Engineer: What are we starting from?

The target, a bacterial STAS domain-containing protein: MRAAMPEYYEIKIMGHLDLHWSDWFAGMKLTHLEGDETLLAGTLPDQAALHSLLERIRDLNLTLILVNCGSPSTQDADKNNKE

The starting minibinder: DSASTKRLVRKIKQFLRDIIENSGDNAKPLLLVLEAFIDQLVRIYGVSEDEEREIRELLDEANQAASDGYGNWTFVIRGNNLELIFRRRKRSQ

Backbone model:
Amino acid sequence: MRAAMPEYYEIKIMGHLDLHWSDWFAGMKLTHLEGDETLLAGTLPDQAALHSLLERIRDLNLTLILVNCGSPSTQDADKNNKE
Amino acid sequence: DSASTKRLVRKIKQFLRDIIENSGDNAKPLLLVLEAFIDQLVRIYGVSEDEEREIRELLDEANQAASDGYGNWTFVIRGNNLELIFRRRKRSQ
């Protein structure tokens, strides 16, 4: 049971992806960010879900900027990251 | 841009060696994400055949060293600089 713990992911890609793609990306929330980026955010249930999501990003020729796994408020990085 | 690509390749190799030497447990999600950035680097910027082979061999070795199953890490990877930040979580047993 400990092997398949859900984890929270934030994934940034280059460009503004059409927000209708949410269903295609495992139901993750898509948000357009400043600077022509799109944020995909949500909880993925296991490693296989992560793998499938990354494959879909690859299949669409989208460019990954950042992947964050873990709590968004583990902290400190937010202060510098905004700058 | 060959100089920027060489710098990224060196960082990738160092990250993989660090995982091999210092992590055995629960690095699989990190390695999946890192592999996605490696694929992107090779596809977009072009990497010599020798460099790609070396990176892929290191990735395979890191995957063999990494245990399956438990997610004990948090991490951030940023594409252009391959900034890697990871922390072990408390034991989740």

Analyst: Every structure and effect on binding here comes from computation, not experiment. The binder's second helix makes most of the interface. Its Leu32, Val33 and Ala36 lie against the target helix carrying Leu50 and Leu54, while its Phe37 covers target residues Leu64 to Val67. Binder Gln40 hydrogen-bonds to the target's Leu64 backbone, and binder Arg43 sits near another positive charge, target Arg58.

Engineer: With that as the template, what do the loop mutations N26E/Y70P do?

Analyst: Predicted binding is about the same, so the template stays. Position 26 has no lasting target contact either way. Proline gives up the tyrosine's packing against target Arg2 and Ala3, which suggests those contacts matter little here.

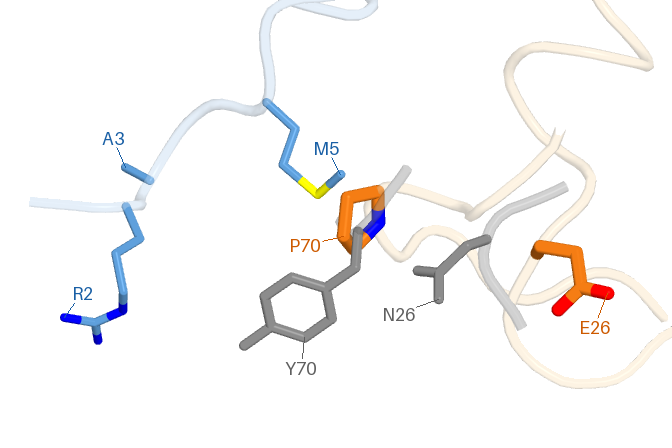
N26E/Y70P, with old side chains gray, new ones orange, and target Arg2, Ala3 and Met5 blue. Only one of the repeated predictions is pictured each time, with dashes for its possible hydrogen bonds; a bond that most other predictions lack is treated as absent in the text.

Engineer: And Q40M/I77V, in the second helix and first strand?

Analyst: That design is predicted to bind more weakly. Methionine still touches target Thr63 and Leu64, but lacks the amide that bonds to the Leu64 backbone. The pose shifts, and binder Val77 pairs with target Ile65. The lost hydrogen bond is a plausible cause, though neither mutation is isolated.

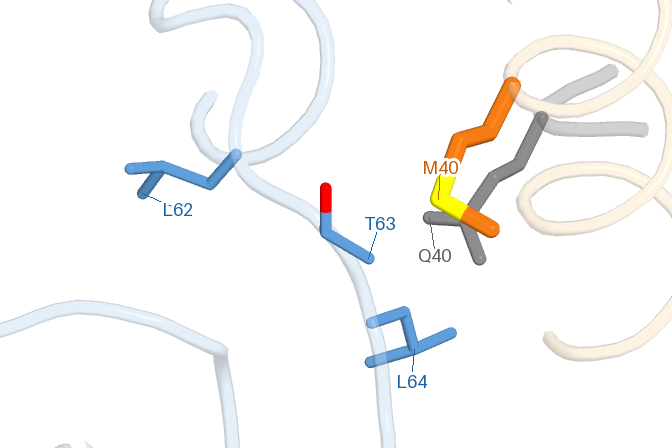
Q40M beside target Leu62, Thr63 and Leu64.

Engineer: What about L32Q/F37I, both in the second helix?

Analyst: It is predicted to bind far more weakly, and no reliable pose emerges. In the template, Leu32 rests on target Gln47, Leu50 and His51, and Phe37 covers the target's strand. Making one polar and the other smaller probably undermines this hydrophobic patch.

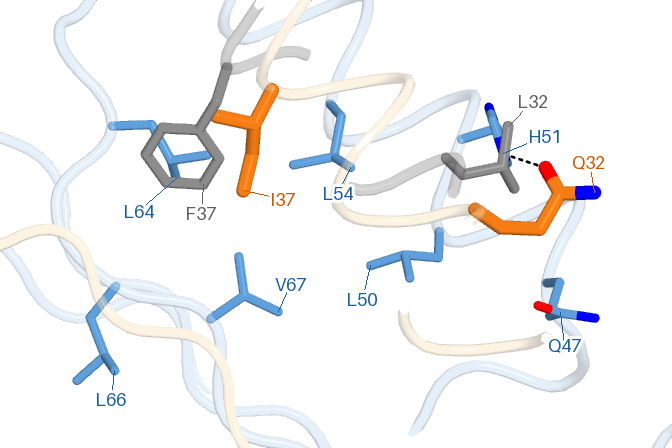
L32Q/F37I with target Leu50, His51, Leu64 and Val67.

Engineer: How does Q40R/R89W fare?

Analyst: The pair is predicted to bind much more weakly, with no dependable placement. Binder Arg89, in the second strand, has no steady contact to lose. A long, charged arginine may fit poorly where Gln40 meets the target backbone, but the tryptophan could also contribute.

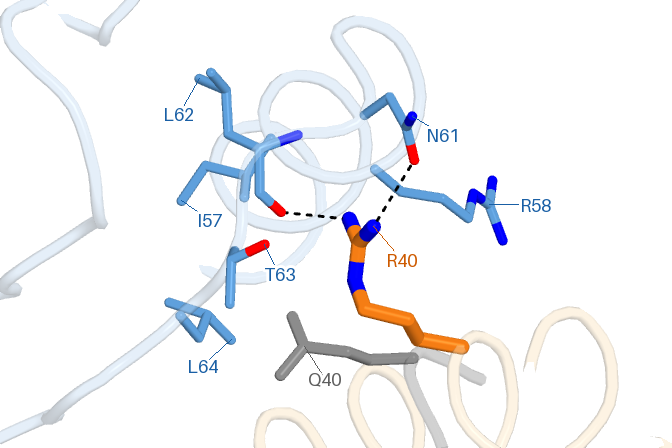
Q40R near target Arg58, Thr63 and Leu64.

Engineer: The next step is V76S, in the first strand.

Analyst: Predicted binding hardly changes, and the template keeps valine. Both side chains lean on target Leu66, so that contact apparently tolerates a small polar residue.

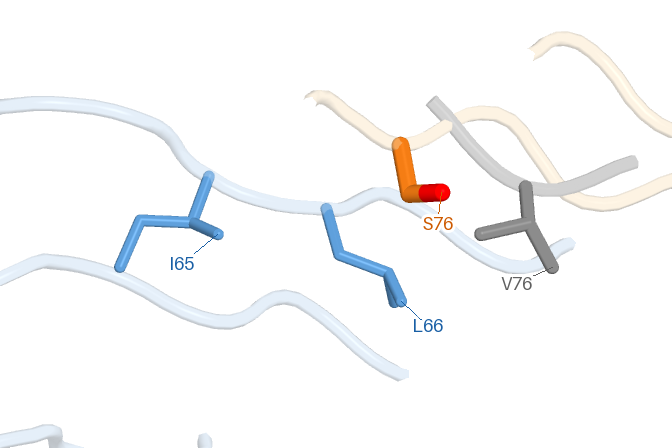
V76S beside target Ile65 and Leu66.

Engineer: What comes of G71N/R87E, in a loop and the second strand?

Analyst: This design is predicted to bind more tightly and becomes the template. Neither position had a steady contact; now Asn71 grazes target Glu7 and Cys69, and Glu87 grazes target Ala77 and Asn80. The pose shifts, giving binder Arg91 a salt bridge to target Glu7 and separating binder Arg43 from target Arg58. Those charge effects may matter more than the light direct contacts.

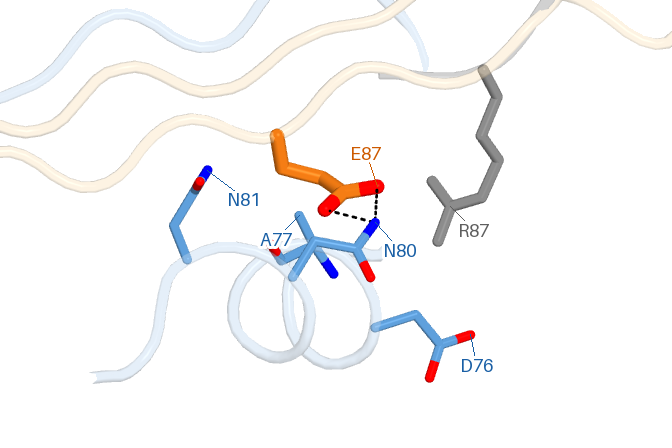
R87E with target Asp76, Ala77, Asn80 and Asn81.

Engineer: And F75A/N80Q, in the first strand?

Analyst: It is predicted to bind more weakly. The template's Phe75 packs against target Cys69 and shares a backbone hydrogen bond with it. Alanine pairs with target Val67 instead, and binder Trp73 takes over at Cys69, so the strand slips by two residues. Binder Val33 and Phe37 lose some packing, while position 80 stays uninvolved.

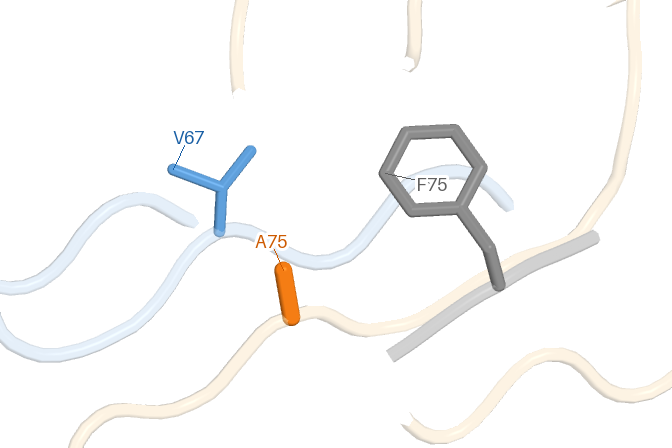
F75A beside target Val67.

Engineer: What does V33W/I77T do?

Analyst: The prediction is that it binds far more weakly, without a trustworthy pose. The template's Val33 fits against target Leu50 and Val67, where tryptophan may be too large. Its Ile77 pairs with that valine's backbone, and threonine might unsettle this too.

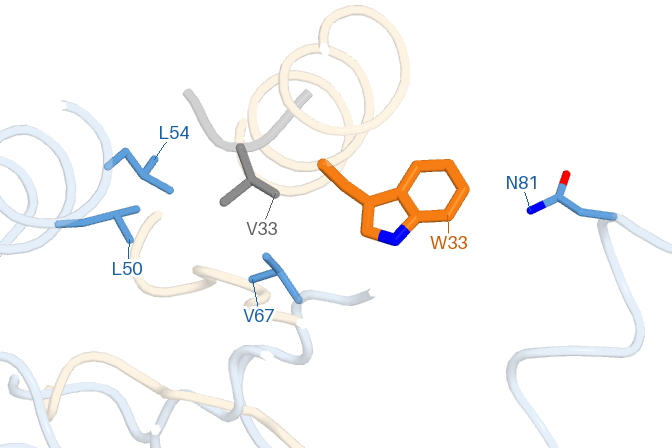
V33W with target Leu50, Leu54 and Val67.

Engineer: And G69W/I77M?

Analyst: This one is predicted to bind much more weakly. The loop glycine had no steady contact, and tryptophan only brushes target Arg2. Position 77 switches its backbone partner from target Val67 to Ile65, and binder Phe75 loses target Cys69. Isoleucine's branched shape, which suits strands, may help hold the alignment.

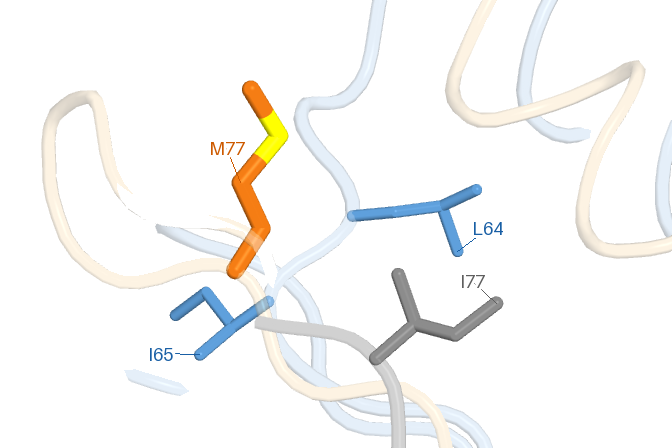
I77M beside target Leu64 and Ile65.

Engineer: What about I44K, toward the end of the second helix?

Analyst: With lysine, the design is predicted to bind more tightly, and it becomes the template. Isoleucine made no lasting contact, whereas lysine's long, amine-tipped side chain hydrogen-bonds to target Thr63. That probably helps, even though binder Arg43 again approaches target Arg58.

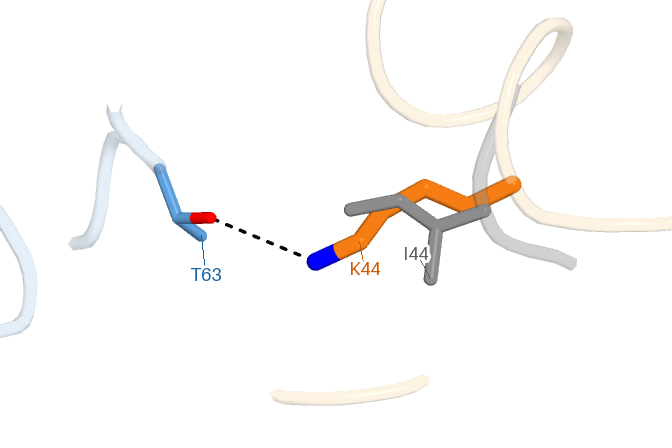
I44K beside target Thr63.

Engineer: How does the step with F75I/V76S go?

Analyst: The variant is predicted to bind more weakly. Position 75 slips from target Cys69 to Val67, and binder Ile77 loses its backbone bond there. Position 76 keeps target Leu66 but loses Asn68. Since V76S alone was neutral on an earlier template, F75I is the likelier cause.

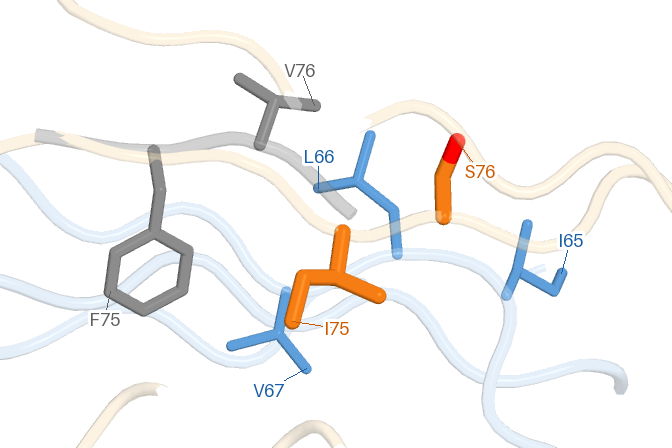
F75I/V76S with target Ile65, Leu66 and Val67.

Engineer: And I85S, in the second strand?

Analyst: It is expected to bind more weakly. Neither residue steadily touches the target, and the salt bridge to target Glu7 merely passes from binder Arg91 to Arg89. The contacts don't explain the result; serine may support the binder's own fold less well.

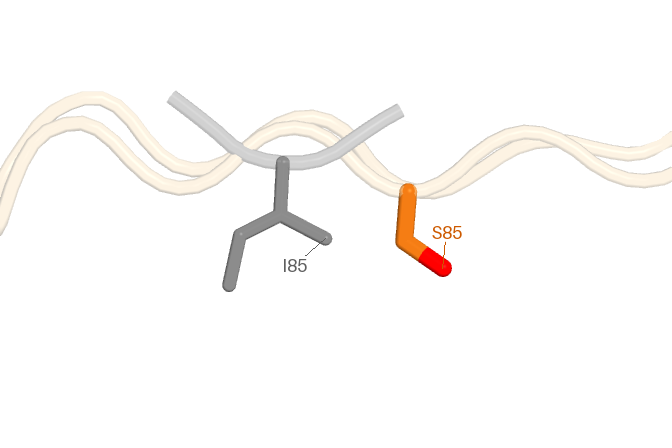
I85S, with no target residue near enough to draw.

Engineer: What does Y70P do alone?

Analyst: On this template it is predicted to bind more weakly. Tyr70 now rests on target Met5, and proline loses that contact. Binder Arg91 also loses its salt bridge, although binder Lys28 reaches target Gln47. Given the neutral result alongside N26E, the tyrosine's value seems to depend on the surrounding design.

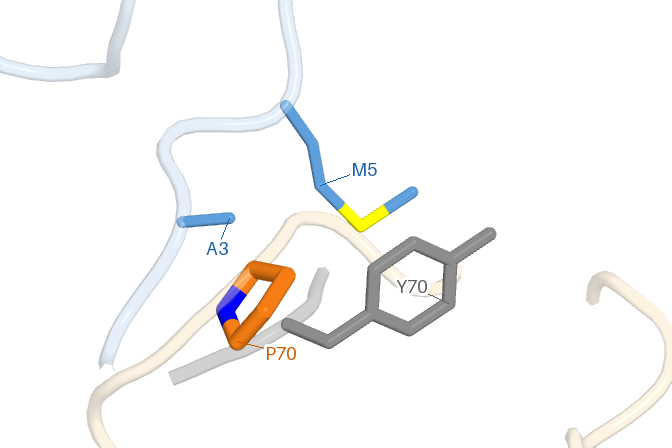
Y70P near target Ala3 and Met5.

Engineer: And F75L?

Analyst: The leucine variant is predicted to bind more weakly. Its backbone pairs with target Val67 rather than Cys69, and binder Phe37 loses target Leu66. This single mutation suggests that hydrophobicity is not enough, and that the phenyl ring keeps the strand in register.

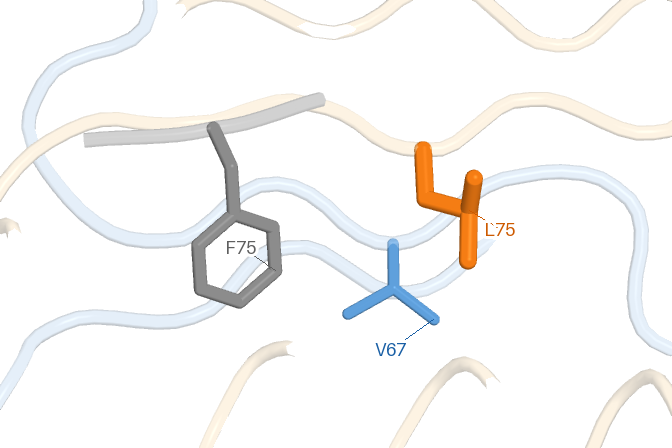
F75L beside target Val67.

Engineer: What happens with L32I/V76S?

Analyst: The pair is predicted to bind more tightly, and both mutations join the template. Ile32 keeps leucine's contacts with target Leu50 and His51 and adds Gln47. Ser76 exchanges packing against target Leu66 and Asn68 for a hydrogen bond to Asn68, whose amide suits a hydroxyl. Either mutation, or both, could be responsible.

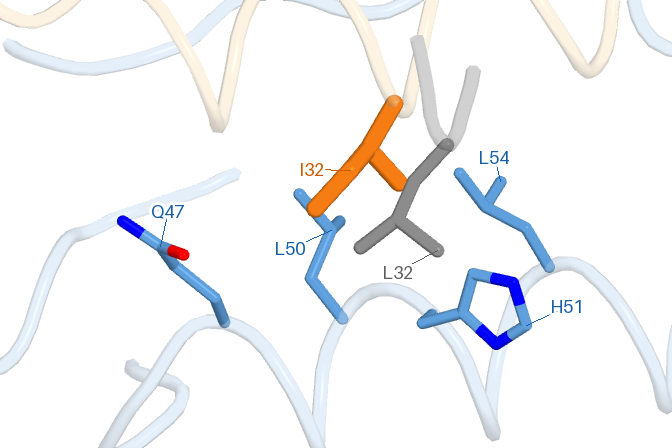
L32I with target Gln47, Leu50, His51 and Leu54.

Engineer: How about R43Y/R78V, in the second helix and first strand?

Analyst: That design is predicted to bind far more weakly. Tyr43 removes the like-charge pairing with target Arg58 but makes no steady contact, and Val78 touches target Leu66 just as arginine did. The bridge to target Glu7 moves from binder Arg91 to Arg89. These contacts don't account for so large a loss.

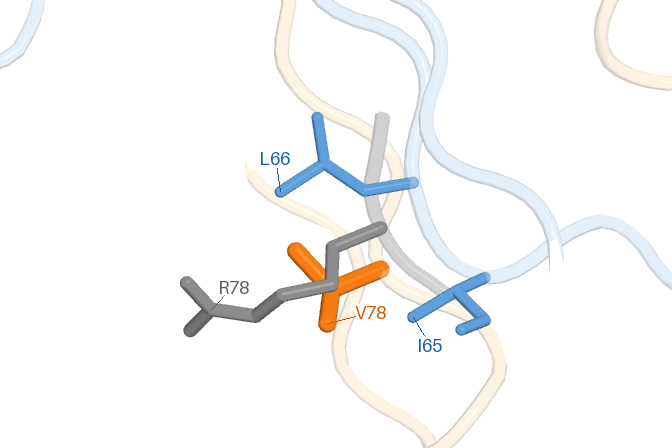
R78V beside target Ile65 and Leu66.

Engineer: And A36S/F75M?

Analyst: It is predicted to bind much more weakly. Ser36 still meets target Leu54, but puts a hydroxyl against a nonpolar side chain. Met75 slips from target Cys69 to Val67, and binder Val33 and Phe37 lose packing. Both mutations may contribute.

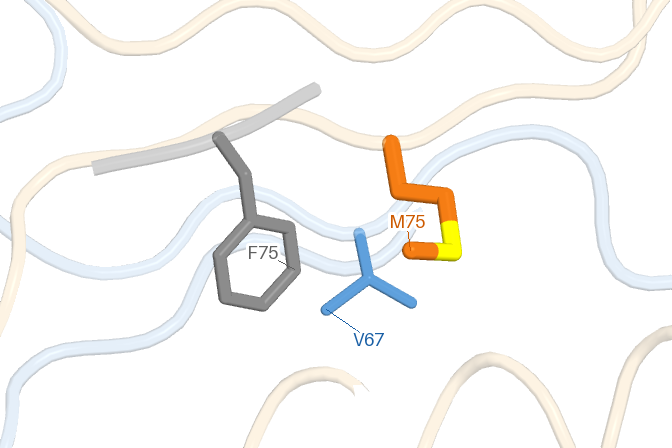
F75M beside target Val67.

Engineer: Which design is best overall?

Analyst: The one carrying L32I/I44K/G71N/V76S/R87E, which is predicted to bind far more tightly than the start, with a confidently modelled interface.

Its sequence: DSASTKRLVRKIKQFLRDIIENSGDNAKPLLIVLEAFIDQLVRKYGVSEDEEREIRELLDEANQAASDGYNNWTFSIRGNNLELIFERRKRSQ

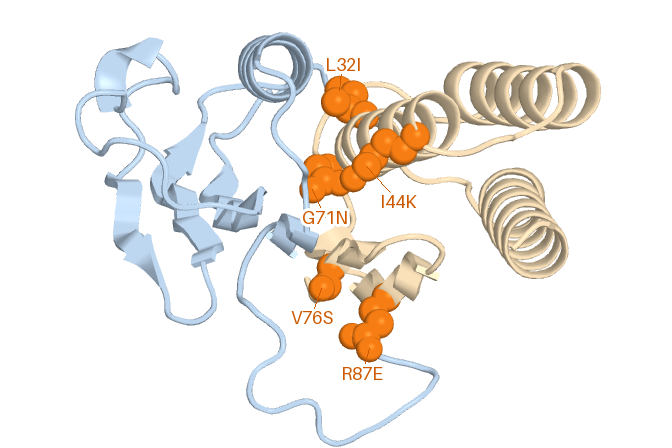
The final complex, with the target pale blue, the binder pale orange and side chains that differ from the start as orange spheres.

Engineer: So what does this target want from a binder?

Analyst: The predictions favor a hydrophobic helix face beside a paired strand. On the binder's helix, that means an aliphatic residue at 32, small nonpolar ones at 33 and 36, phenylalanine at 37, and glutamine at 40 to reach the target backbone. Lysine is favored at 44, although its hydrogen bond is absent from the final model.

Binder Phe75, Ile77 and Gly79 pair with the backbone of target Cys69, Val67 and Ile65. Around them, binder Ser76 bonds to target Asn68 and binder Tyr70 covers target Met5, while binder Asp39 and Arg91 form salt bridges with target Arg58 and Glu7.

The clearest thing to avoid is replacing binder Phe75, since every substitute comes with a slipped strand and weaker predicted binding. Proline at 70 and serine at 85 are also disfavored. With less certainty, because these mutations come in pairs, the predictions argue against bulk at 33, polarity at 32 or 36, replacing binder Gln40 or Ile77, and removing its Arg43 and Arg78 together.